# Lecture notes: a minibinder for a thioredoxin-family protein

The target is a thiol-disulfide isomerase/thioredoxin from Bacillaceae.

Target sequence: MRLREGLPEFSPNLQWLNERVTREQLVGELPILVHFWSVSCHSCKGAMPIMNYWNEKYNGKLNIVSVHMPRTIQDVDVQMIQTISRQLNIQHPICLDHHLEVTKTYQNRFVPSYFLFDKKGLLRHYQSGENGMRMLENKLIRMMDE

Starting binder: MRIYILDEEEYEKKKRELEERLEKGELPGFHVLVLEDDDEIDVYVIIGSADGSPFVIAEVFKKSEEVEERLRRKAEEIIRELREERRR

The structures and outcomes below were all computed by a structural model; they are plausible, but none has been tested by measurement.

1. The first mutant carried four replacements in the starting design: E19->Q in helix 1, Y44->I in strand 3, and F55->Y and A58->P in strand 4. Toward the target, it was predicted to be the weaker binder, so the baseline stayed as it was. Q19 still touched the target's R109 and F110 but lost the salt bridge to R109, and I44 lost Y44's contact with the target's Y126. Y55 gained hydrogen bonds to the target's N131, while P58 lost the backbone pairing with Y126. A likely factor is that proline has no backbone N-H to offer a neighbouring strand, but the four changes were not separated.

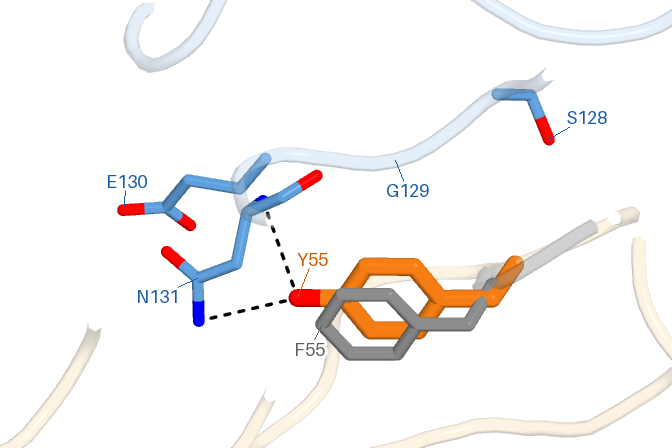
F55->Y beside target residues S128, G129, E130 and N131; old side chain gray, new one orange, target blue. Dashes in these pictures mark polar contacts in a single prediction; the text counts only contacts that most of the models share.

2. The next mutant had one replacement, E85->D, in helix 2. Its engagement of the target was predicted to persist essentially unchanged, and the baseline was kept. In the baseline, E85 lay against the target's N131 and hydrogen-bonded to the backbone of G132. D85 came only loosely near the target's G132, M133 and R134. Aspartate has the same charge on a shorter side chain, which may explain the weaker contact; the prediction suggests that this contact was not critical.

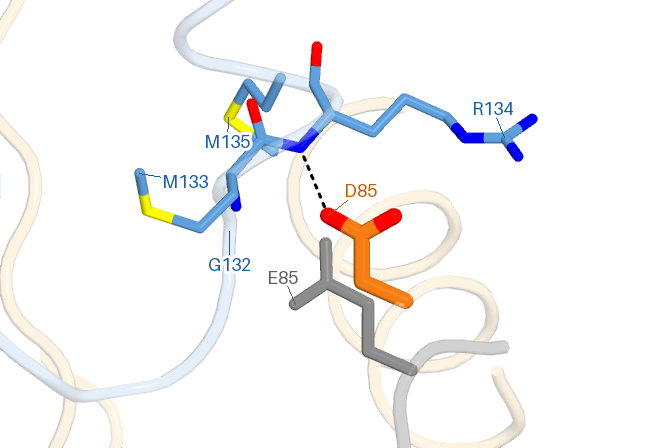
E85->D near target residues G132, M133, R134 and M135, with the old binder laid onto the new pose.

3. Three replacements followed in helix 1: E20->S, L22->F and E23->Q. Per the model, together they probably left recognition of the target intact, and the baseline did not change. F22 made looser contact with the target's F110 than L22 had. Q23 kept its contact with F110 but, being uncharged, lost the salt bridge to the target's R109. E20 had been only marginally close to R109, and S20 was out of reach. The set as a whole was tolerated, though opposing effects could be hidden within it.

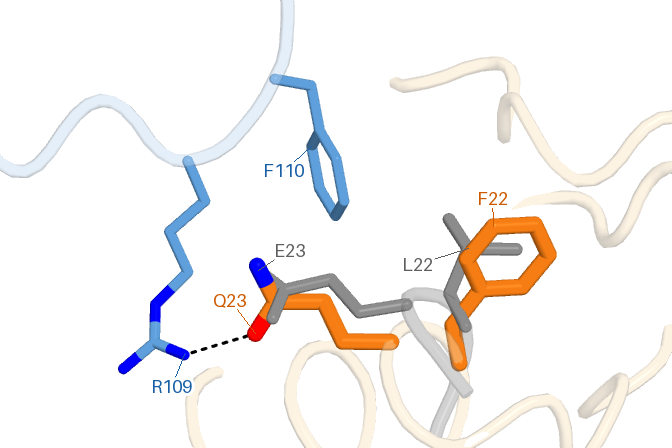
L22->F and E23->Q near target residues R109 and F110.

4. This mutant combined E19->D and E23->N in helix 1 with E59->L in strand 4. It was predicted to be a far weaker binder, and the baseline was kept. In the baseline, E19 and E23 both formed salt bridges with the target's R109, and E59 formed one with K139 and a hydrogen bond to H125. The model gave no trustworthy placement for the mutant, so its new contacts cannot be read. Loss of negative charge at 23 and 59 may have contributed.

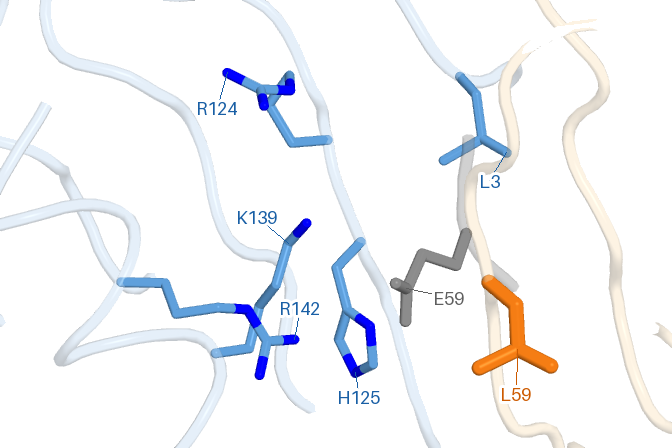
E59->L near target residues L3, R124, H125, K139 and R142, with the mutant laid onto the earlier design's pose.

5. Here D37->L in strand 2, E59->R in strand 4 and E81->D in helix 2 were made together. The mutant's engagement of the target was predicted to hold steady, and the baseline stayed put. R59 kept the hydrogen bond to the target's H125 but gave up the salt bridge to K139 and sat near the like-charged R142. L37 remained at the edge of R4, and D81 still touched M135. New contacts elsewhere, from V60 to R124 and from R86 to N131, may have offset the lost charge pairing.

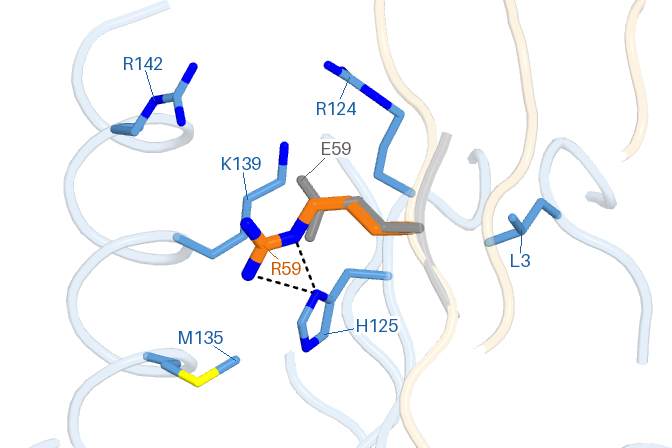
E59->R near target residues L3, R124, H125, M135, K139 and R142.

6. A single replacement, I57->S, was then made in strand 4. Per the model, it probably enhanced recognition of the target, by a plain margin, and I57->S was carried into the new baseline. I57 had lain against the target's H125 and Q127; S57 kept only the Q127 contact. Next door, the backbone of A58 gained a hydrogen bond to H125, while E59 lost its own bond to that residue. The small, polar serine may suit these polar neighbours better than isoleucine did.

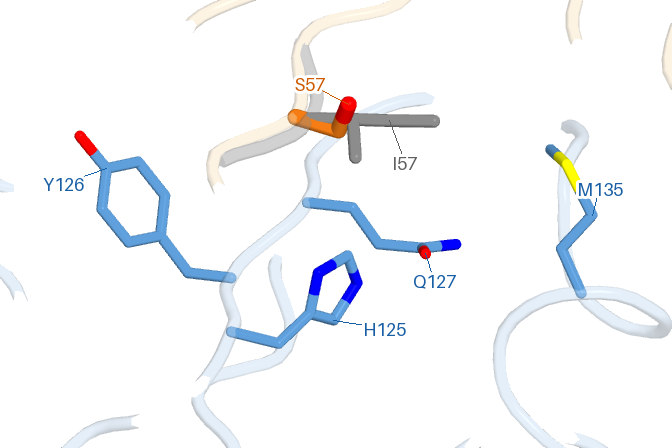
I57->S near target residues H125, Y126, Q127 and M135.

7. From this baseline came a mutant with K15->S and E19->D in helix 1 and D42->E in strand 3. Toward the target, it was predicted to be much the weaker binder, and none of the three was kept. The contacts do not explain this. D19 gained a salt bridge with the target's R109, and E42 bridged both R2 and R4 where D42 had bridged only R4. The listed losses were small: K15's marginal approach to Y126 and S57's contact with Q127. More salt bridges in a model do not guarantee a better prediction.

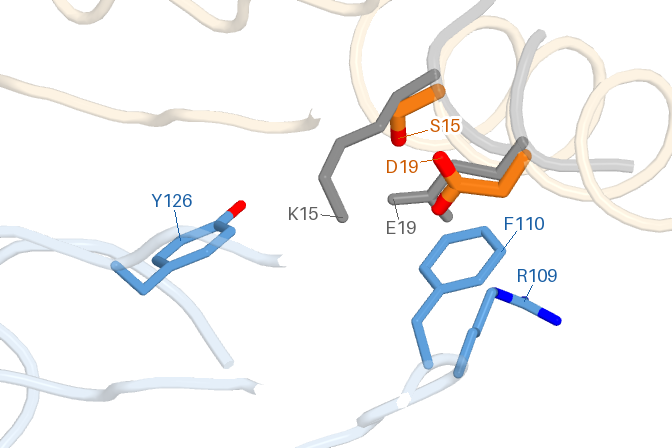
K15->S and E19->D near target residues R109, F110 and Y126.

8. The next set was S49->D in a loop, with V56->P and A58->P in strand 4. Engagement of the target was predicted to wane severely, and the baseline remained. Both strand positions had made backbone hydrogen bonds to the target, V56 with S128 and A58 with H125 and Y126. No reliable pose emerged for the mutant. Two prolines in a strand that pairs through its backbone are a likely cause, though S49->D was not tested apart from them.

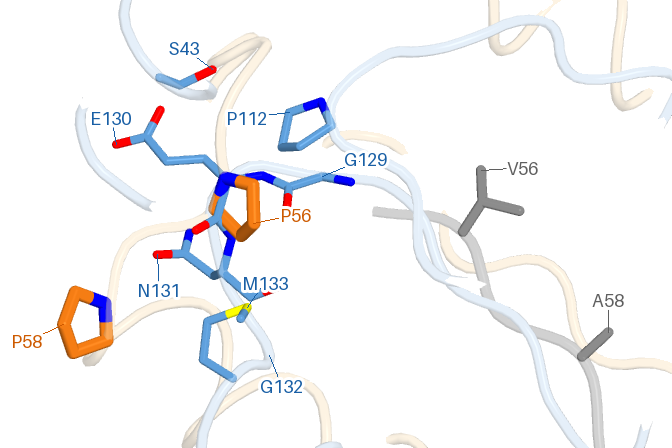
V56->P and A58->P near target residues S43, P112, G129, E130, N131, G132 and M133, with the mutant laid onto the earlier design's pose.

9. Four replacements were combined: I41->Q in strand 3, F55->N and A58->M in strand 4, and L82->I in helix 2. Per the model, they probably impaired recognition of the target badly, and the baseline was unchanged. M58 kept the backbone bonds to the target's H125 and Y126 and added contact with R2. N55, however, only grazed S128 and N131, where F55 had made firm contact with Q127 and N131. Loss of the large aromatic ring is a reasonable suspect, but the set does not prove it.

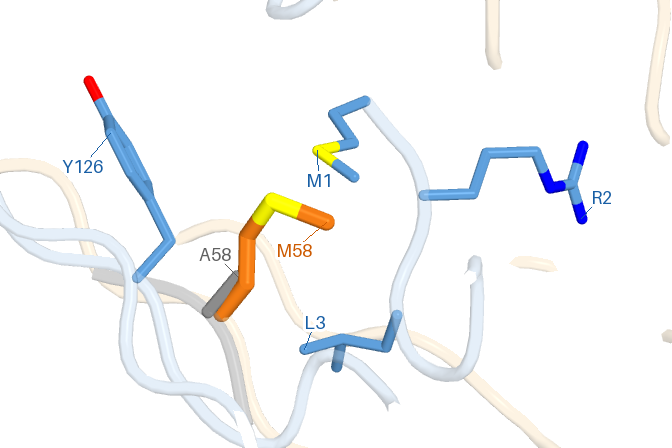
A58->M near target residues M1, R2, L3 and Y126.

10. Three neighbours in strand 4 were replaced together: A58->M, E59->Y and V60->G. The mutant was predicted to be a far stronger binder, and all three entered the new baseline. M58 kept the contacts with the target's L3 and Y126 and the backbone bonds to H125 and Y126. Y59 gave up E59's salt bridge to K139 and sat loosely near L3, R124 and H125, while G60 lost most of V60's contact. The salt bridge to R4 passed from E40 to D37. These contacts do not account for so large a gain, and no single replacement can claim it.

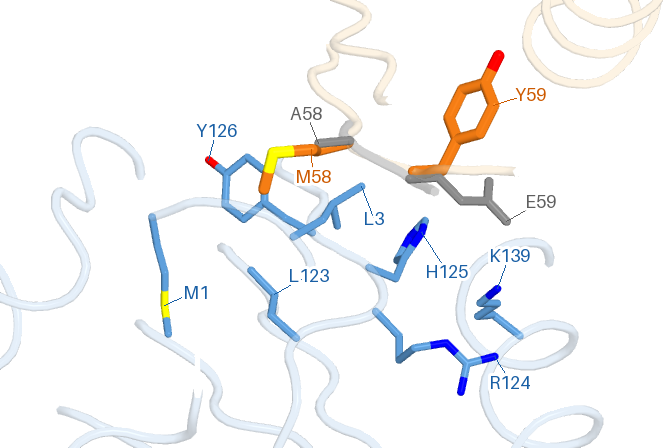
A58->M and E59->Y near target residues M1, L3, L123, R124, H125, Y126 and K139.

11. The next mutant carried E8->M, E19->F and E20->Q in helix 1 and F55->W in strand 4. Its engagement of the target was predicted to wane sharply, and the baseline was kept. W55 held F55's contacts with the target's Q127, N131 and M135 and added G132. M8 and F19 still touched their old partners but could not form the salt bridges that E8 had made with R2 and E19 with R109. Lost negative charge beside these arginines is the likelier problem, though W55 is not cleared.

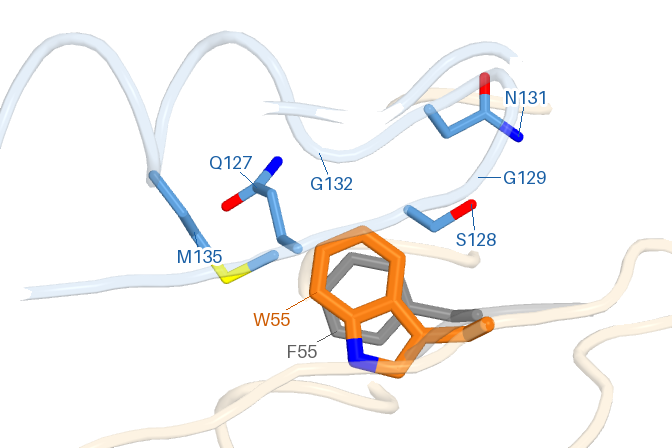
F55->W near target residues Q127, S128, G129, N131, G132 and M135.

12. This set was E20->L in helix 1, D37->L in strand 2, and F55->E and M58->Q in strand 4. Per the model, it probably impaired recognition of the target heavily, and the baseline stood. Q58 kept every listed contact of M58. E55 gained hydrogen bonds around the target's E130 and N131 but lost contact with Q127 and M135, and L37 lost the salt bridge to R4. Giving up an aromatic ring for a charge may have cost more than the new bonds returned.

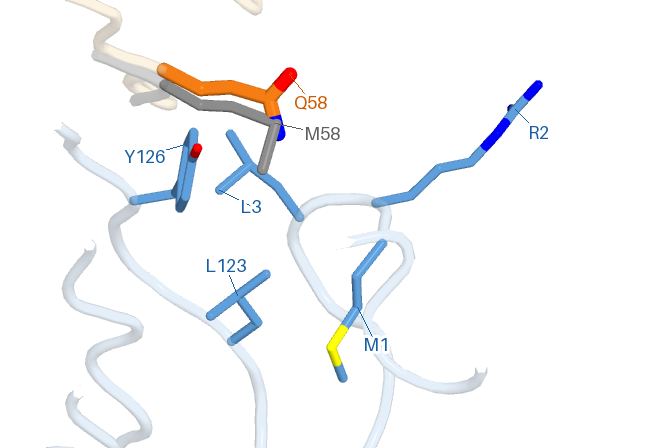
M58->Q near target residues M1, R2, L3, L123 and Y126.

13. Four more replacements were tried: E20->L and E23->Q in helix 1, P54->E in a loop and E81->K in helix 2. Toward the target, the mutant was predicted to be much the weaker binder, so the baseline was kept. Q23 exchanged a salt bridge with the target's R109 for a hydrogen bond to its backbone. K81 still touched M135 but lost the salt bridge to R134. Placing a positive charge near R134 is a plausible fault, though not an isolated one.

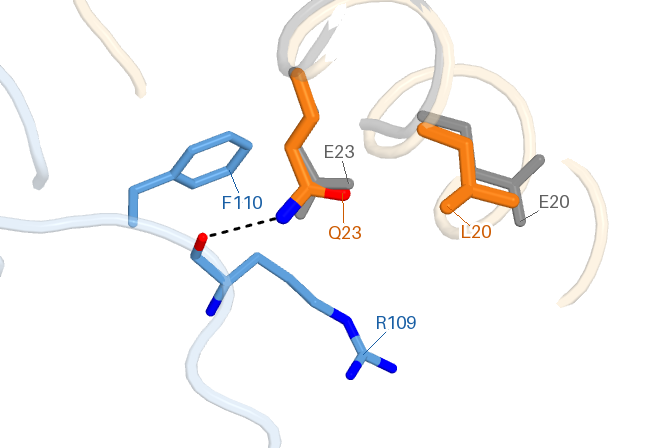
E20->L and E23->Q near target residues R109 and F110.

14. The replacements here were E40->R in strand 3, S53->K in a loop, F55->Y in strand 4 and R83->E in helix 2. Engagement of the target was predicted to intensify plainly, and all four joined the new baseline. Y55 kept the contacts with the target's Q127 and M135 but not N131. K53 sat near E130, losing S53's hydrogen bond, and R40 lay against the like-charged R4. Position 83 touched nothing before or after. The contacts do not explain the gain, and the credit cannot be divided.

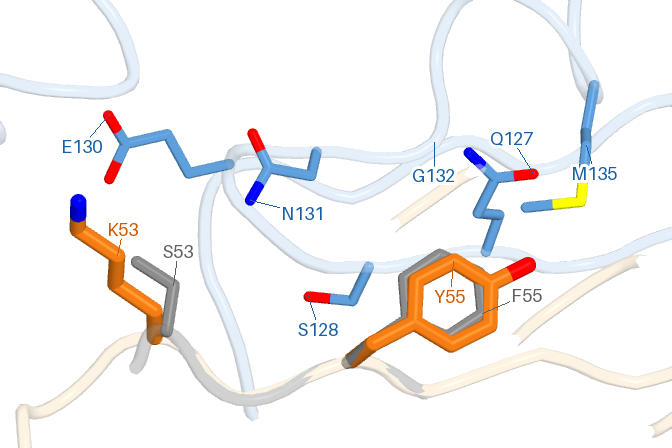
S53->K and F55->Y near target residues Q127, S128, E130, N131, G132 and M135.

15. Built on that baseline, the next mutant had E23->L in helix 1, R40->E in strand 3, and I78->L and L82->Q in helix 2. Per the model, these probably impaired recognition of the target, and the baseline held. E40 regained a salt bridge with the target's R4, and E19 and E20 both bridged R109. L23 touched R109 and F110 but could not replace E23's salt bridge. Q82 still touched N131, and a polar side chain there may be less favorable than leucine.

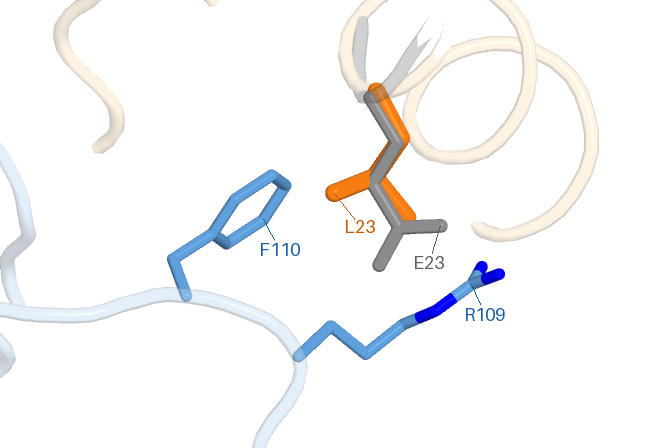
E23->L near target residues R109 and F110.

16. E23->P in helix 1, Y59->F in strand 4, and E81->Y and E84->A in helix 2 came next. The mutant was predicted to be the weaker binder, and the baseline was retained. F59 kept Y59's loose contacts. Y81 gained a hydrogen bond to the target's N138, but the salt bridges from E81 and E84 to R134 were both gone. That loss of negative charge is one likely reason; proline within a helix is another candidate.

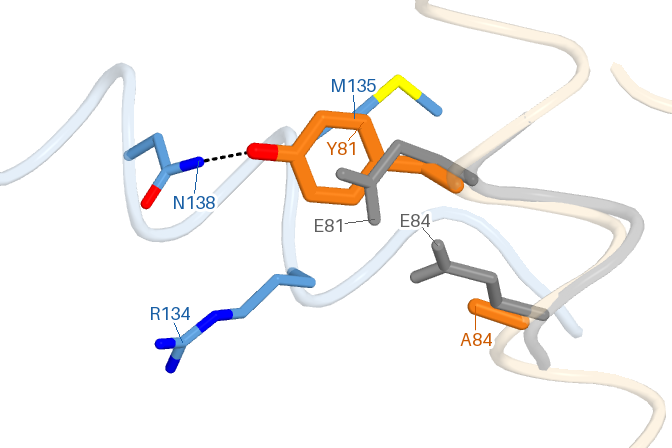
E81->Y and E84->A near target residues R134, M135 and N138.

17. One replacement, L22->E in helix 1, was made alone. Its engagement of the target was predicted to wane plainly, and the baseline was not changed. E22 still touched the target's F110, and E19 gained a salt bridge with R109, but D37 lost its bridge to R4 and M58 its backbone bond to H125. A charged side chain is probably a poorer partner for the aromatic F110 than leucine.

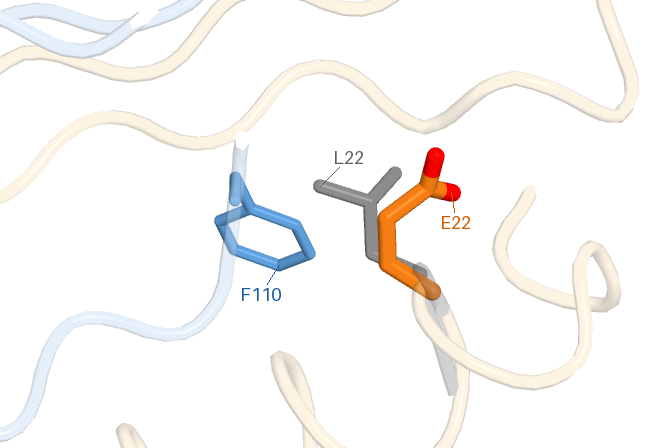
L22->E near target residue F110.

The best design overall was the mutant of paragraph 14, which also carried I57->S, A58->M, E59->Y and V60->G. It was predicted to bind far more strongly than the starting design.

Final binder: MRIYILDEEEYEKKKRELEERLEKGELPGFHVLVLEDDDRIDVYVIIGSADGKPYVSMYGFKKSEEVEERLRRKAEEIIRELEEERRR

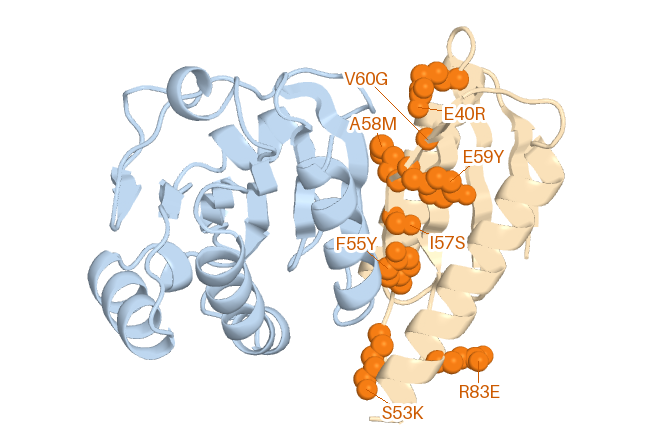
The whole final complex, target pale blue and binder pale orange, with side chains that differ from the start as orange spheres.

## What this target wants from a binder

The predictions favor a strand that pairs with the target's edge through its backbone, flanked by two acidic helices. In strand 4, positions 56 and 58 carry the pairing with S128, H125 and Y126; both sets that put proline there did worse. Serine at 57 has the clearest support, having been tested alone. Methionine at 58 belongs to the best design, but it also appeared in a poor set, so its own value is unsettled. Position 55 seems to want an aromatic ring: tyrosine is in the best design, while the sets with asparagine or glutamate fared badly. Tryptophan's set did too, with other changes present.

Around the target's R2, R4, R109 and R134, the predictions generally favor acidic side chains, at binder positions 8, 12, 23, 37, 42, 81 and 84. The rule is loose: neutral glutamine at 23 and leucine at 37 each passed in one set, and arginine at 40 sits beside R4 in the best design. Facing F110, position 22 favors a hydrophobic side chain over a charged one. Position 85 tolerates a shorter acid. What to avoid is proline in the pairing strand, charge at 22, and wholesale removal of the acids facing the arginines.